# Antibody Fv variants against a Paraburkholderia death domain-containing protein

The binder, an antibody Fv, covered a largely helical surface of a death domain-containing protein from Paraburkholderia, where a hydrophobic patch lay beside a glutamate and a loop arginine.

Target sequence, possibly one domain of the protein: MVPYLSERENSIEHVNATCLRLFDRWCETRSVVPLTYLLRAWPMMNGDPETLRRLATALREIRRQHLHDSNDTAFQEICELSDCVEDLLALSSLPTWLTSGW

Starting design: VH: EVQLVESGGGLVQPGRSLRLSCTASGFTFSDYRISWVRQAPGKGLEWVAEIGKTSDGGHTEYAESVKGRFTISRDDSKSIVYLQMNSLRTEDTALYYCTRERYTISEYGDRVFFYMDVWGKGTTVTVSS VL: DIQMTQSPSSVSASVGDRVTITCRASQSVGLGLNWYQQKPGKAPKLLIYAASTLQSGVPSRFSGSGSGTDFTLTISSLQPEDFASYFCQQIQHARITFGGGTKVEME

Modelled complex:
Amino acid sequence: MVPYLSERENSIEHVNATCLRLFDRWCETRSVVPLTYLLRAWPMMNGDPETLRRLATALREIRRQHLHDSNDTAFQEICELSDCVEDLLALSSLPTWLTSGW
Amino acid sequence: EVQLVESGGGLVQPGRSLRLSCTASGFTFSDYRISWVRQAPGKGLEWVAEIGKTSDGGHTEYAESVKGRFTISRDDSKSIVYLQMNSLRTEDTALYYCTRERYTISEYGDRVFFYMDVWGKGTTVTVSS
Amino acid sequence: DIQMTQSPSSVSASVGDRVTITCRASQSVGLGLNWYQQKPGKAPKLLIYAASTLQSGVPSRFSGSGSGTDFTLTISSLQPEDFASYFCQQIQHARITFGGGTKVEME
Repeated sequence: MVPYLSERENSIEHVNATCLRLFDRWCETRSVVPLTYLLRAWPMMNGDPETLRRLATALREIRRQHLHDSNDTAFQEICELSDCVEDLLALSSLPTWLTSGW
Repeated sequence: EVQLVESGGGLVQPGRSLRLSCTASGFTFSDYRISWVRQAPGKGLEWVAEIGKTSDGGHTEYAESVKGRFTISRDDSKSIVYLQMNSLRTEDTALYYCTRERYTISEYGDRVFFYMDVWGKGTTVTVSS
Repeated sequence: DIQMTQSPSSVSASVGDRVTITCRASQSVGLGLNWYQQKPGKAPKLLIYAASTLQSGVPSRFSGSGSGTDFTLTISSLQPEDFASYFCQQIQHARITFGGGTKVEME
């Protein structure tokens, strides 16, 4: 039980930290479109599945629009972040007793 | 006092080059994006180029009318932005302003807004035979 | 590039008049539209950002409205110091563009 909660909390912290780095970068490049999508779902008020789904949706839209961006590191970060959010969603749908050995 | 001072303007022949400087004071220069905006005599404002913070890669962008001919750069140790203008044309004749870009987050936190809050007095470039 | 069409190009008005200036973008800029004032021989000065937010120190007789493609700057009661040129600016797109300007001059 405790390892799952620590792992989940670490993942949420990683998601928030990555979102903050992307936010700062996009402000510096005046990348208004990805900023608009990100701010619809971030900062996350909590780690609830509904909050995570909003962020997953926003990241999917940003990822789709970044396919032509010459900044490969931003695209890779978006993909990794999207995967992390989807993993958090999948774990949220499992019963607690099933995830305690995880 | 927050201040931007442009220099390096002058009279040059078409096809020649000129380098403008913008010296900043009164603020932490490395924390800000800087733009050049020009105004032809009796005409409106035309954005020319911008440069982002060096810490974030120093992103540059250019108006289509100057792309390939003009290069913006910065030297944070001296608090200076440069505009290298090559292959000058008569239509480049203008008063060139240096301006500081800023951003704010909207009241509801759902938008980022950008604007130019500090302007220099400009330096005049005349391209004539 | 997003083209900004500003009208009228000039307006003659008297002190106390209500003056309205419009700006139209060739595609939506959301709320990412700014207004600048430029007095003769001076650098531009920021009046309004985000379509309707007054910059600090700007008198309340100035107001901005609009979103998307159509924007308006209004001076509710023109003062002697308001005779100047006014420019809209979109900054939503990577390449910043200005409107052609509106000169407000004494009738």

All structures and binding outcomes described here were computed rather than measured. Numbering is sequential along each chain and follows no antibody scheme.

At the start, target Arg30 formed salt bridges with heavy-chain Glu50 and Glu101 and hydrogen-bonded to the CDR-L3 backbone. CDR-H1 and CDR-H2 met target Glu28, while CDR-H3 covered target Phe23, Cys27, Val32 and Leu35. Each mutant was compared with its parent, the best design up to that point.

## Glutamate in place of heavy-chain Lys53, arginine in place of heavy-chain Phe114

Lys53 formed a salt bridge with target Glu28, and Phe114 lay against target Cys27, Arg30 and Val32. Predicted affinity fell sharply, and the parent was kept. No reliable pose emerged. Either substitution could have introduced repulsion, glutamate against target Glu28 or arginine against target Arg30, but their effects were not separated.

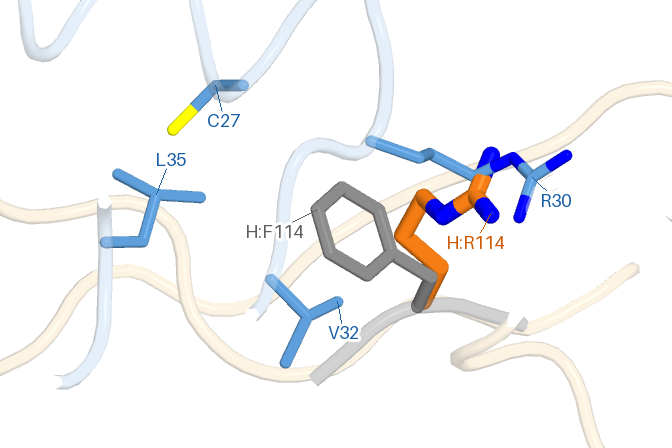
Arginine (orange) in place of heavy-chain Phe114 (gray), overlaid on the parent's pose with target Cys27, Arg30, Val32 and Leu35 (blue). In every panel, a dashed line is a polar contact in that particular model; the discussion ignores those that don't recur across predictions.

## Arginine in place of light-chain Ala94

Ala94 hydrogen-bonded to target Arg30 through its backbone. The modelled interaction was essentially unchanged, so the parent stayed. Arginine kept the bond, which probably depended little on the side chain.

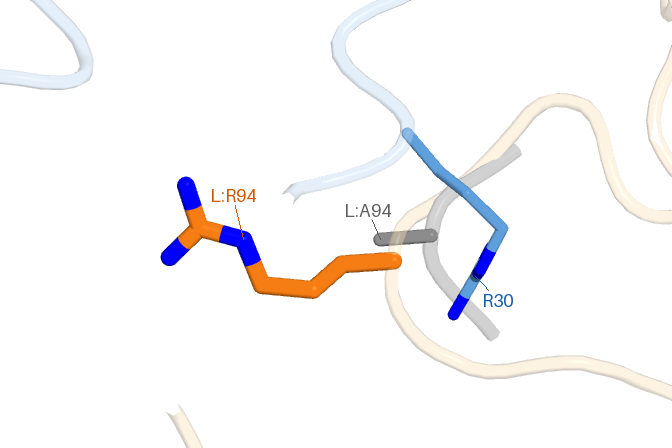
Arginine in place of light-chain Ala94, beside target Arg30.

## Lysine in place of light-chain Ile91

Ile91 rested against target Arg30 and made a backbone hydrogen bond to it. The calculation strongly disfavored lysine, and isoleucine remained. The mutant could not be placed with confidence, plausibly because a positive charge had replaced a nonpolar surface next to the arginine.

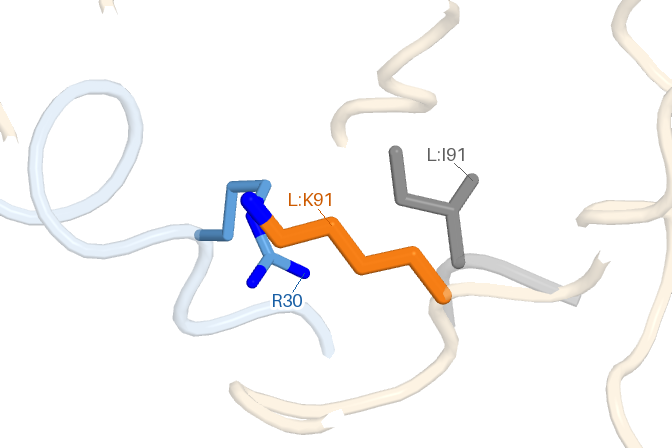
Lysine in place of light-chain Ile91, overlaid on the parent's pose with target Arg30.

## Isoleucine in place of heavy-chain Asp110

Asp110 only grazed target Leu39. The modelled interaction became much weaker, and the mutant was dropped. Its pose was uncertain, and so slight a contact did not explain the loss. A polar or acidic residue may have helped CDR-H3 hold its shape.

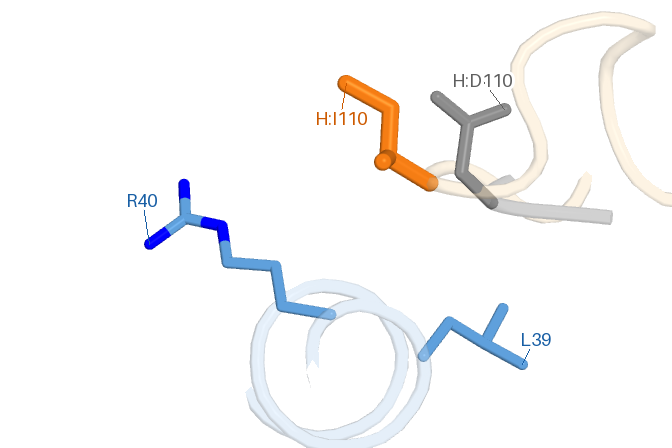
Isoleucine in place of heavy-chain Asp110, near target Leu39 and Arg40.

## Isoleucine in place of heavy-chain Phe114

Phe114 spanned target Cys27, Arg30 and Val32. Predicted affinity fell steeply, leaving the parent in place. There was no dependable pose to inspect. Hydrophobicity alone seemed insufficient, perhaps because a shorter, branched side chain could not cover the same surface as a flat ring.

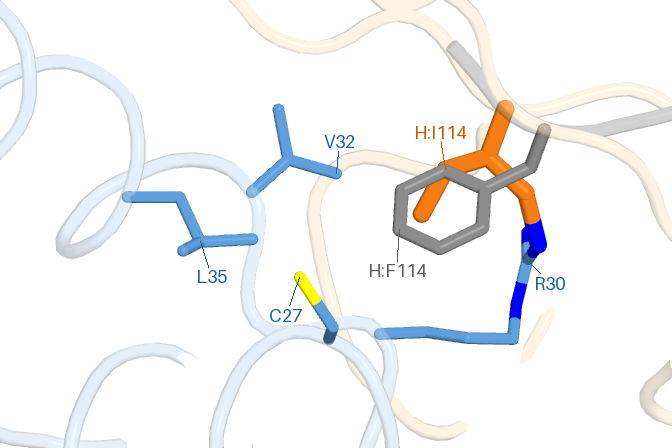
Isoleucine in place of heavy-chain Phe114, with target Cys27, Arg30, Val32 and Leu35.

## Asparagine in place of heavy-chain Lys53, glycine in place of light-chain His93

Lys53 paired with the charge of target Glu28, while the His93 backbone hydrogen-bonded to target Arg30. This mutant was favored by the calculation and became the parent. Asn53 exchanged the salt bridge for a backbone hydrogen bond to target Glu28. Gly93 kept the bond to target Arg30, although light-chain Ile91 lost its own. Glycine's flexibility may have let CDR-L3 settle around the arginine, but neither substitution could be credited alone.

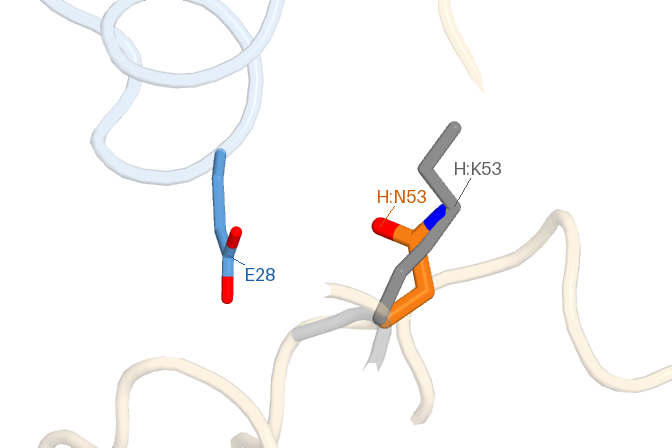
Asparagine in place of heavy-chain Lys53 beside target Glu28, with the earlier binder overlaid on the new pose.

## Aspartate in place of heavy-chain Asn53

Asn53 made a backbone hydrogen bond to target Glu28. With aspartate, the modelled interaction was far weaker, so asparagine stayed. No credible pose was found. Because these side chains are nearly the same shape, repulsion from the target glutamate was the likely cause, consistent with the earlier mutant carrying glutamate here.

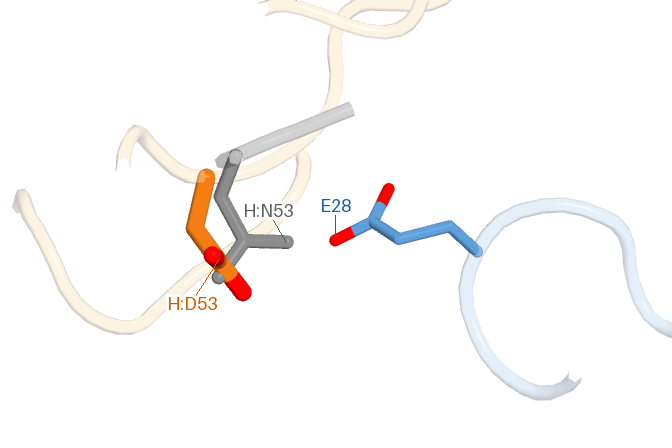
Aspartate in place of heavy-chain Asn53, near target Glu28.

## Arginine in place of heavy-chain Gly52

Gly52 made only marginal contact with target Glu28. Arginine was heavily disfavored by the calculation and was not kept. The binding geometry was unresolved, but a long side chain where there had been none may have crowded the site or distorted CDR-H2.

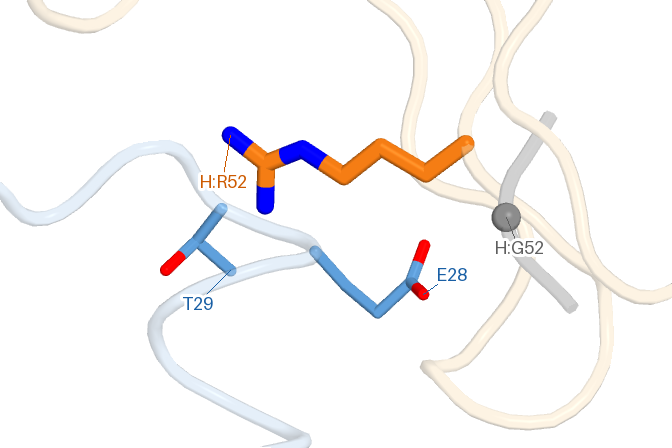
Arginine in place of heavy-chain Gly52, with target Glu28 and Thr29.

## Tyrosine in place of light-chain Gly32

Gly32, in CDR-L1, had no consistent contact with the target. Predicted affinity rose, and tyrosine was carried forward. Tyr32 lay against target Val32, while heavy-chain His59 lost its contact with target Thr29. The ring probably added nonpolar packing that glycine could not supply.

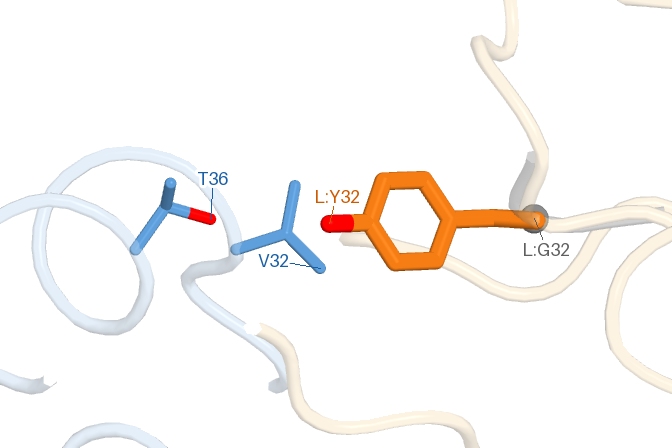
Tyrosine in place of light-chain Gly32, with target Val32 and Thr36.

## Leucine in place of heavy-chain Ile105

In this parent, Ile105 of CDR-H3 just brushed target Phe23. The calculation had no clear preference, and isoleucine stayed. Leucine packed more fully against that ring, but the closer fit apparently added little.

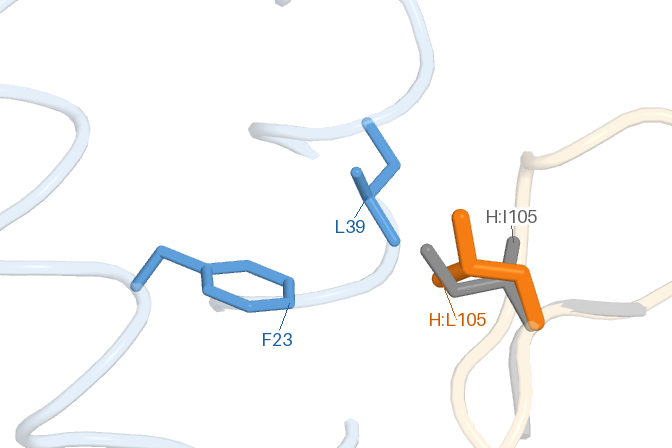
Leucine in place of heavy-chain Ile105, near target Phe23 and Leu39.

## Phenylalanine in place of heavy-chain Ile105

The same isoleucine, at the fringe of target Phe23, gave way to an aromatic side chain. Predicted affinity held level, and the parent was retained. Phe105 reached target Phe23 and Leu39, and heavy-chain Asp56 no longer sat close to the like charges of target Asp24 and Glu28. The contacts did not explain why these changes brought no gain.

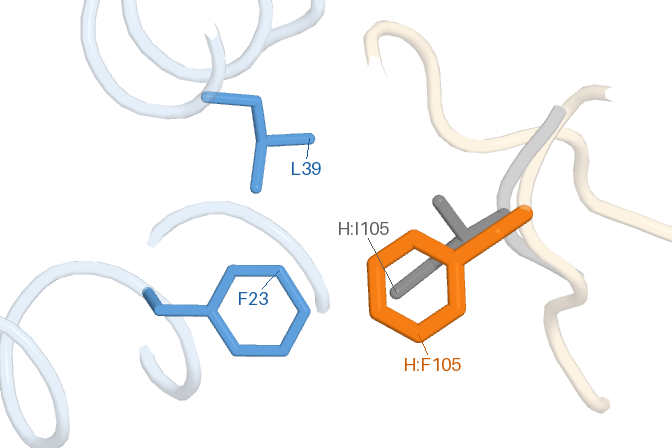
Phenylalanine in place of heavy-chain Ile105, with target Phe23 and Leu39.

## Glycine in place of heavy-chain Asp56

Asp56, in CDR-H2, pressed against target Asp24 and Glu28 despite sharing their charge. The modelled interaction was about as strong as before, and the substitution was not adopted. Glycine scarcely reached target Glu28, so relief from repulsion may have been offset by lost packing.

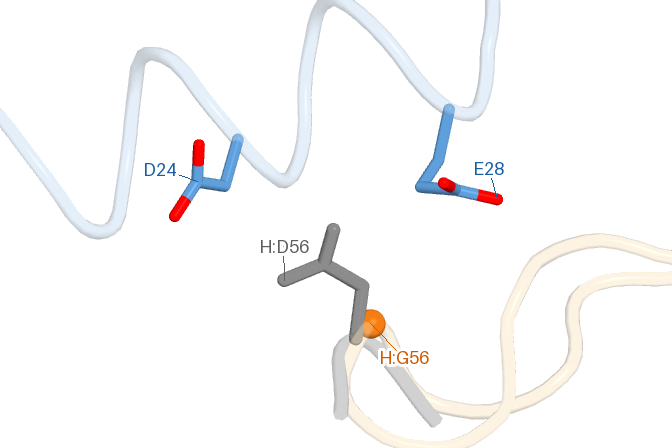
Glycine in place of heavy-chain Asp56, near target Asp24 and Glu28.

## Aspartate in place of light-chain Ala94

Ala94 now touched target Thr29 and Arg30 only lightly. Predicted affinity hardly moved, and alanine remained. Aspartate made the same faint contacts without a salt bridge, suggesting that this side chain was poorly placed to use the arginine's charge.

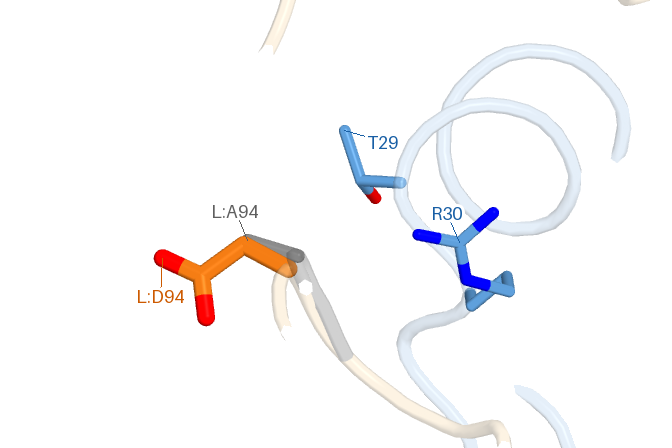
Aspartate in place of light-chain Ala94, with target Thr29 and Arg30.

## Alanine in place of light-chain Gly93

Gly93 hydrogen-bonded to target Arg30, including a link from backbone to backbone. The modelled interaction got weaker, so glycine was kept. Alanine still bonded to the arginine but lost that main-chain link. Elsewhere, heavy-chain Tyr103 left target Phe23, and the heavy chain gained packing around target Glu28 and Thr29. The added methyl group may have restricted the loop and shifted the whole fit.

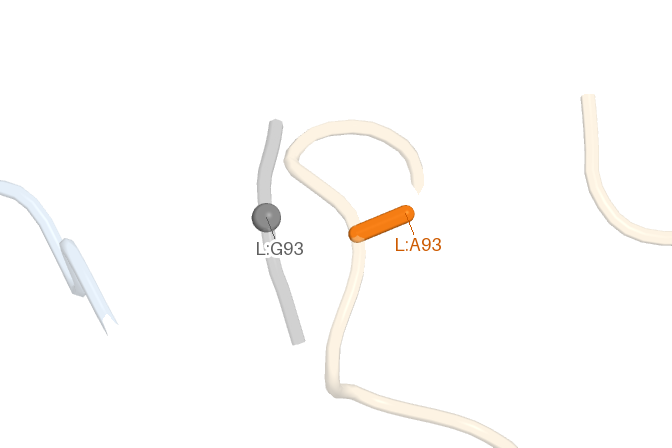
Alanine in place of light-chain Gly93, with the parent overlaid on the mutant's pose.

## Lysine in place of heavy-chain Arg33

Arg33, in CDR-H1, hydrogen-bonded to the backbones of target Cys27 and Glu28, formed a salt bridge with that glutamate, and lay against both it and the like-charged target Arg30. The calculation favored lysine, which passed into the new parent. Lys33 kept the backbone bond and packing at target Glu28 but lost the salt bridge and the bond to target Cys27. It stayed near target Arg30 without pressing on it, and heavy-chain His59 regained contact with target Thr29. Less crowding between positive groups may have outweighed the lost bonds.

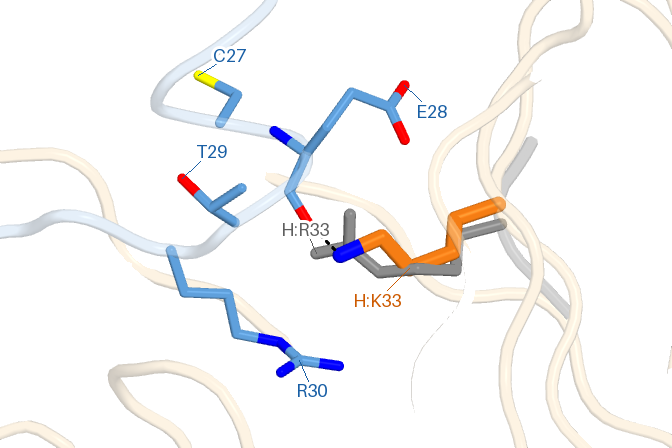
Lysine in place of heavy-chain Arg33, with target Cys27, Glu28, Thr29 and Arg30.

## Arginine in place of both heavy-chain Lys33 and Gly52

Lys33 bonded to the backbone of target Glu28, a residue that Gly52 barely reached. Predicted affinity fell by a large margin, and the parent stood. Both arginines packed against target Glu28 and bonded to its backbone. However, heavy-chain Asn53 lost its backbone bond there, and heavy-chain His59 lost its packing with target Glu28 and Thr29. The bulky pair probably displaced these neighbors, and arginine at each position had already fared worse in separate comparisons.

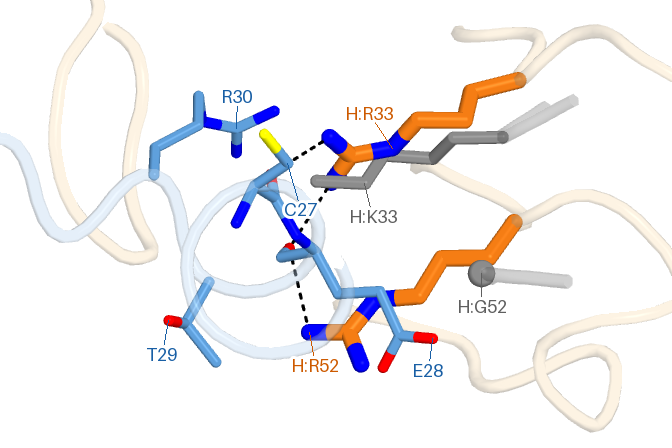
Arginine in place of heavy-chain Lys33 and Gly52, with target Cys27, Glu28, Thr29 and Arg30.

## Leucine in place of both heavy-chain Asn53 and Gly109

Asn53 now bonded to target Glu28 through both backbone and side chain, while Gly109 skimmed target Leu39. The mutant was neither favored nor disfavored by the calculation and was set aside. Leu53 kept the backbone bond, and Leu109 made no lasting contact. Heavy-chain His59 gained a backbone bond to target Glu28 and heavy-chain Asp110 settled against target Leu39, but heavy-chain Asp56 approached the like-charged target Asp24. The asparagine side chain appeared dispensable, although compensating effects could not be excluded.

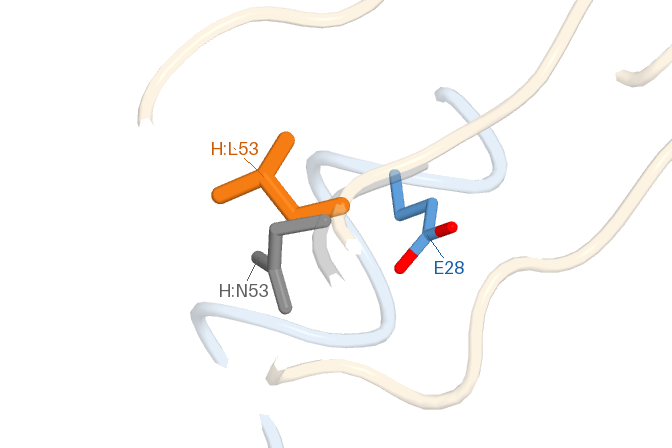
Leucine in place of heavy-chain Asn53, beside target Glu28.

## Glutamate in place of heavy-chain Asp110

Asp110 made glancing contact with target Thr36 and Leu39. Predicted affinity was much the same, and aspartate stayed. Glutamate touched those residues just as lightly. Set beside the isoleucine mutant, this suggested that charge or polarity mattered here more than length.

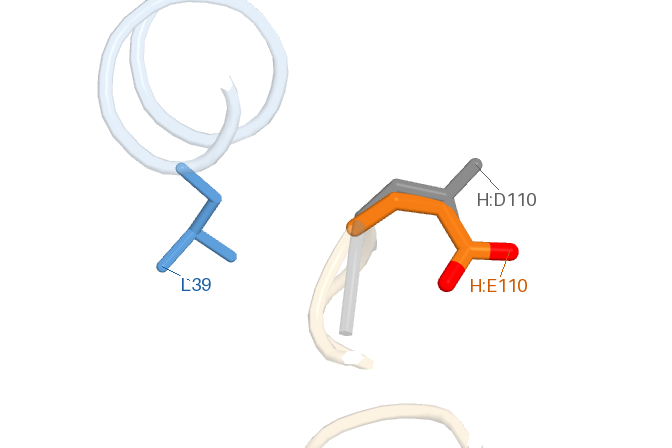
Glutamate in place of heavy-chain Asp110, near target Leu39.

## The best design

Final sequence: VH: EVQLVESGGGLVQPGRSLRLSCTASGFTFSDYKISWVRQAPGKGLEWVAEIGNTSDGGHTEYAESVKGRFTISRDDSKSIVYLQMNSLRTEDTALYYCTRERYTISEYGDRVFFYMDVWGKGTTVTVSS VL: DIQMTQSPSSVSASVGDRVTITCRASQSVGLYLNWYQQKPGKAPKLLIYAASTLQSGVPSRFSGSGSGTDFTLTISSLQPEDFASYFCQQIQGARITFGGGTKVEME

The best design carried lysine in place of heavy-chain Arg33, asparagine in place of heavy-chain Lys53, tyrosine in place of light-chain Gly32 and glycine in place of light-chain His93. Its predicted affinity was far above that of the start, and its interface was modelled with confidence.

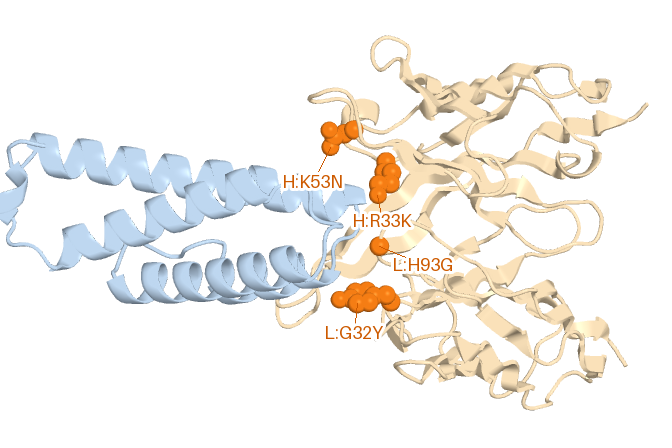
The final complex, with the target pale blue, the binder pale orange and the side chains that differ from the start as orange spheres.

## What the predictions favored on this target

Around target Arg30, the predictions favored nonpolar packing and a close backbone fit. Heavy-chain Phe114 appeared to need its ring, light-chain Ile91 did not tolerate lysine, and light-chain position 93 preferred glycine to alanine. Heavy-chain Glu50 and Glu101 supplied the countercharge but were never varied.

Around target Glu28, the favored heavy-chain arrangement was lysine at 33, glycine at 52 and an uncharged residue at 53. On the hydrophobic patch, it helped to cover target Val32 with tyrosine at light-chain 32, while the untested heavy-chain Tyr103 and Val112 between them covered target Phe23, Cys27 and Leu35. The substitutions tried at heavy-chain 56 and 105 and light-chain 94 made little difference.

The calculation argued most strongly against an acid at heavy-chain 53, a bulky arginine at heavy-chain 52, a positive charge at light-chain 91, loss of the ring at heavy-chain 114, and a hydrophobic replacement for the acid at heavy-chain 110.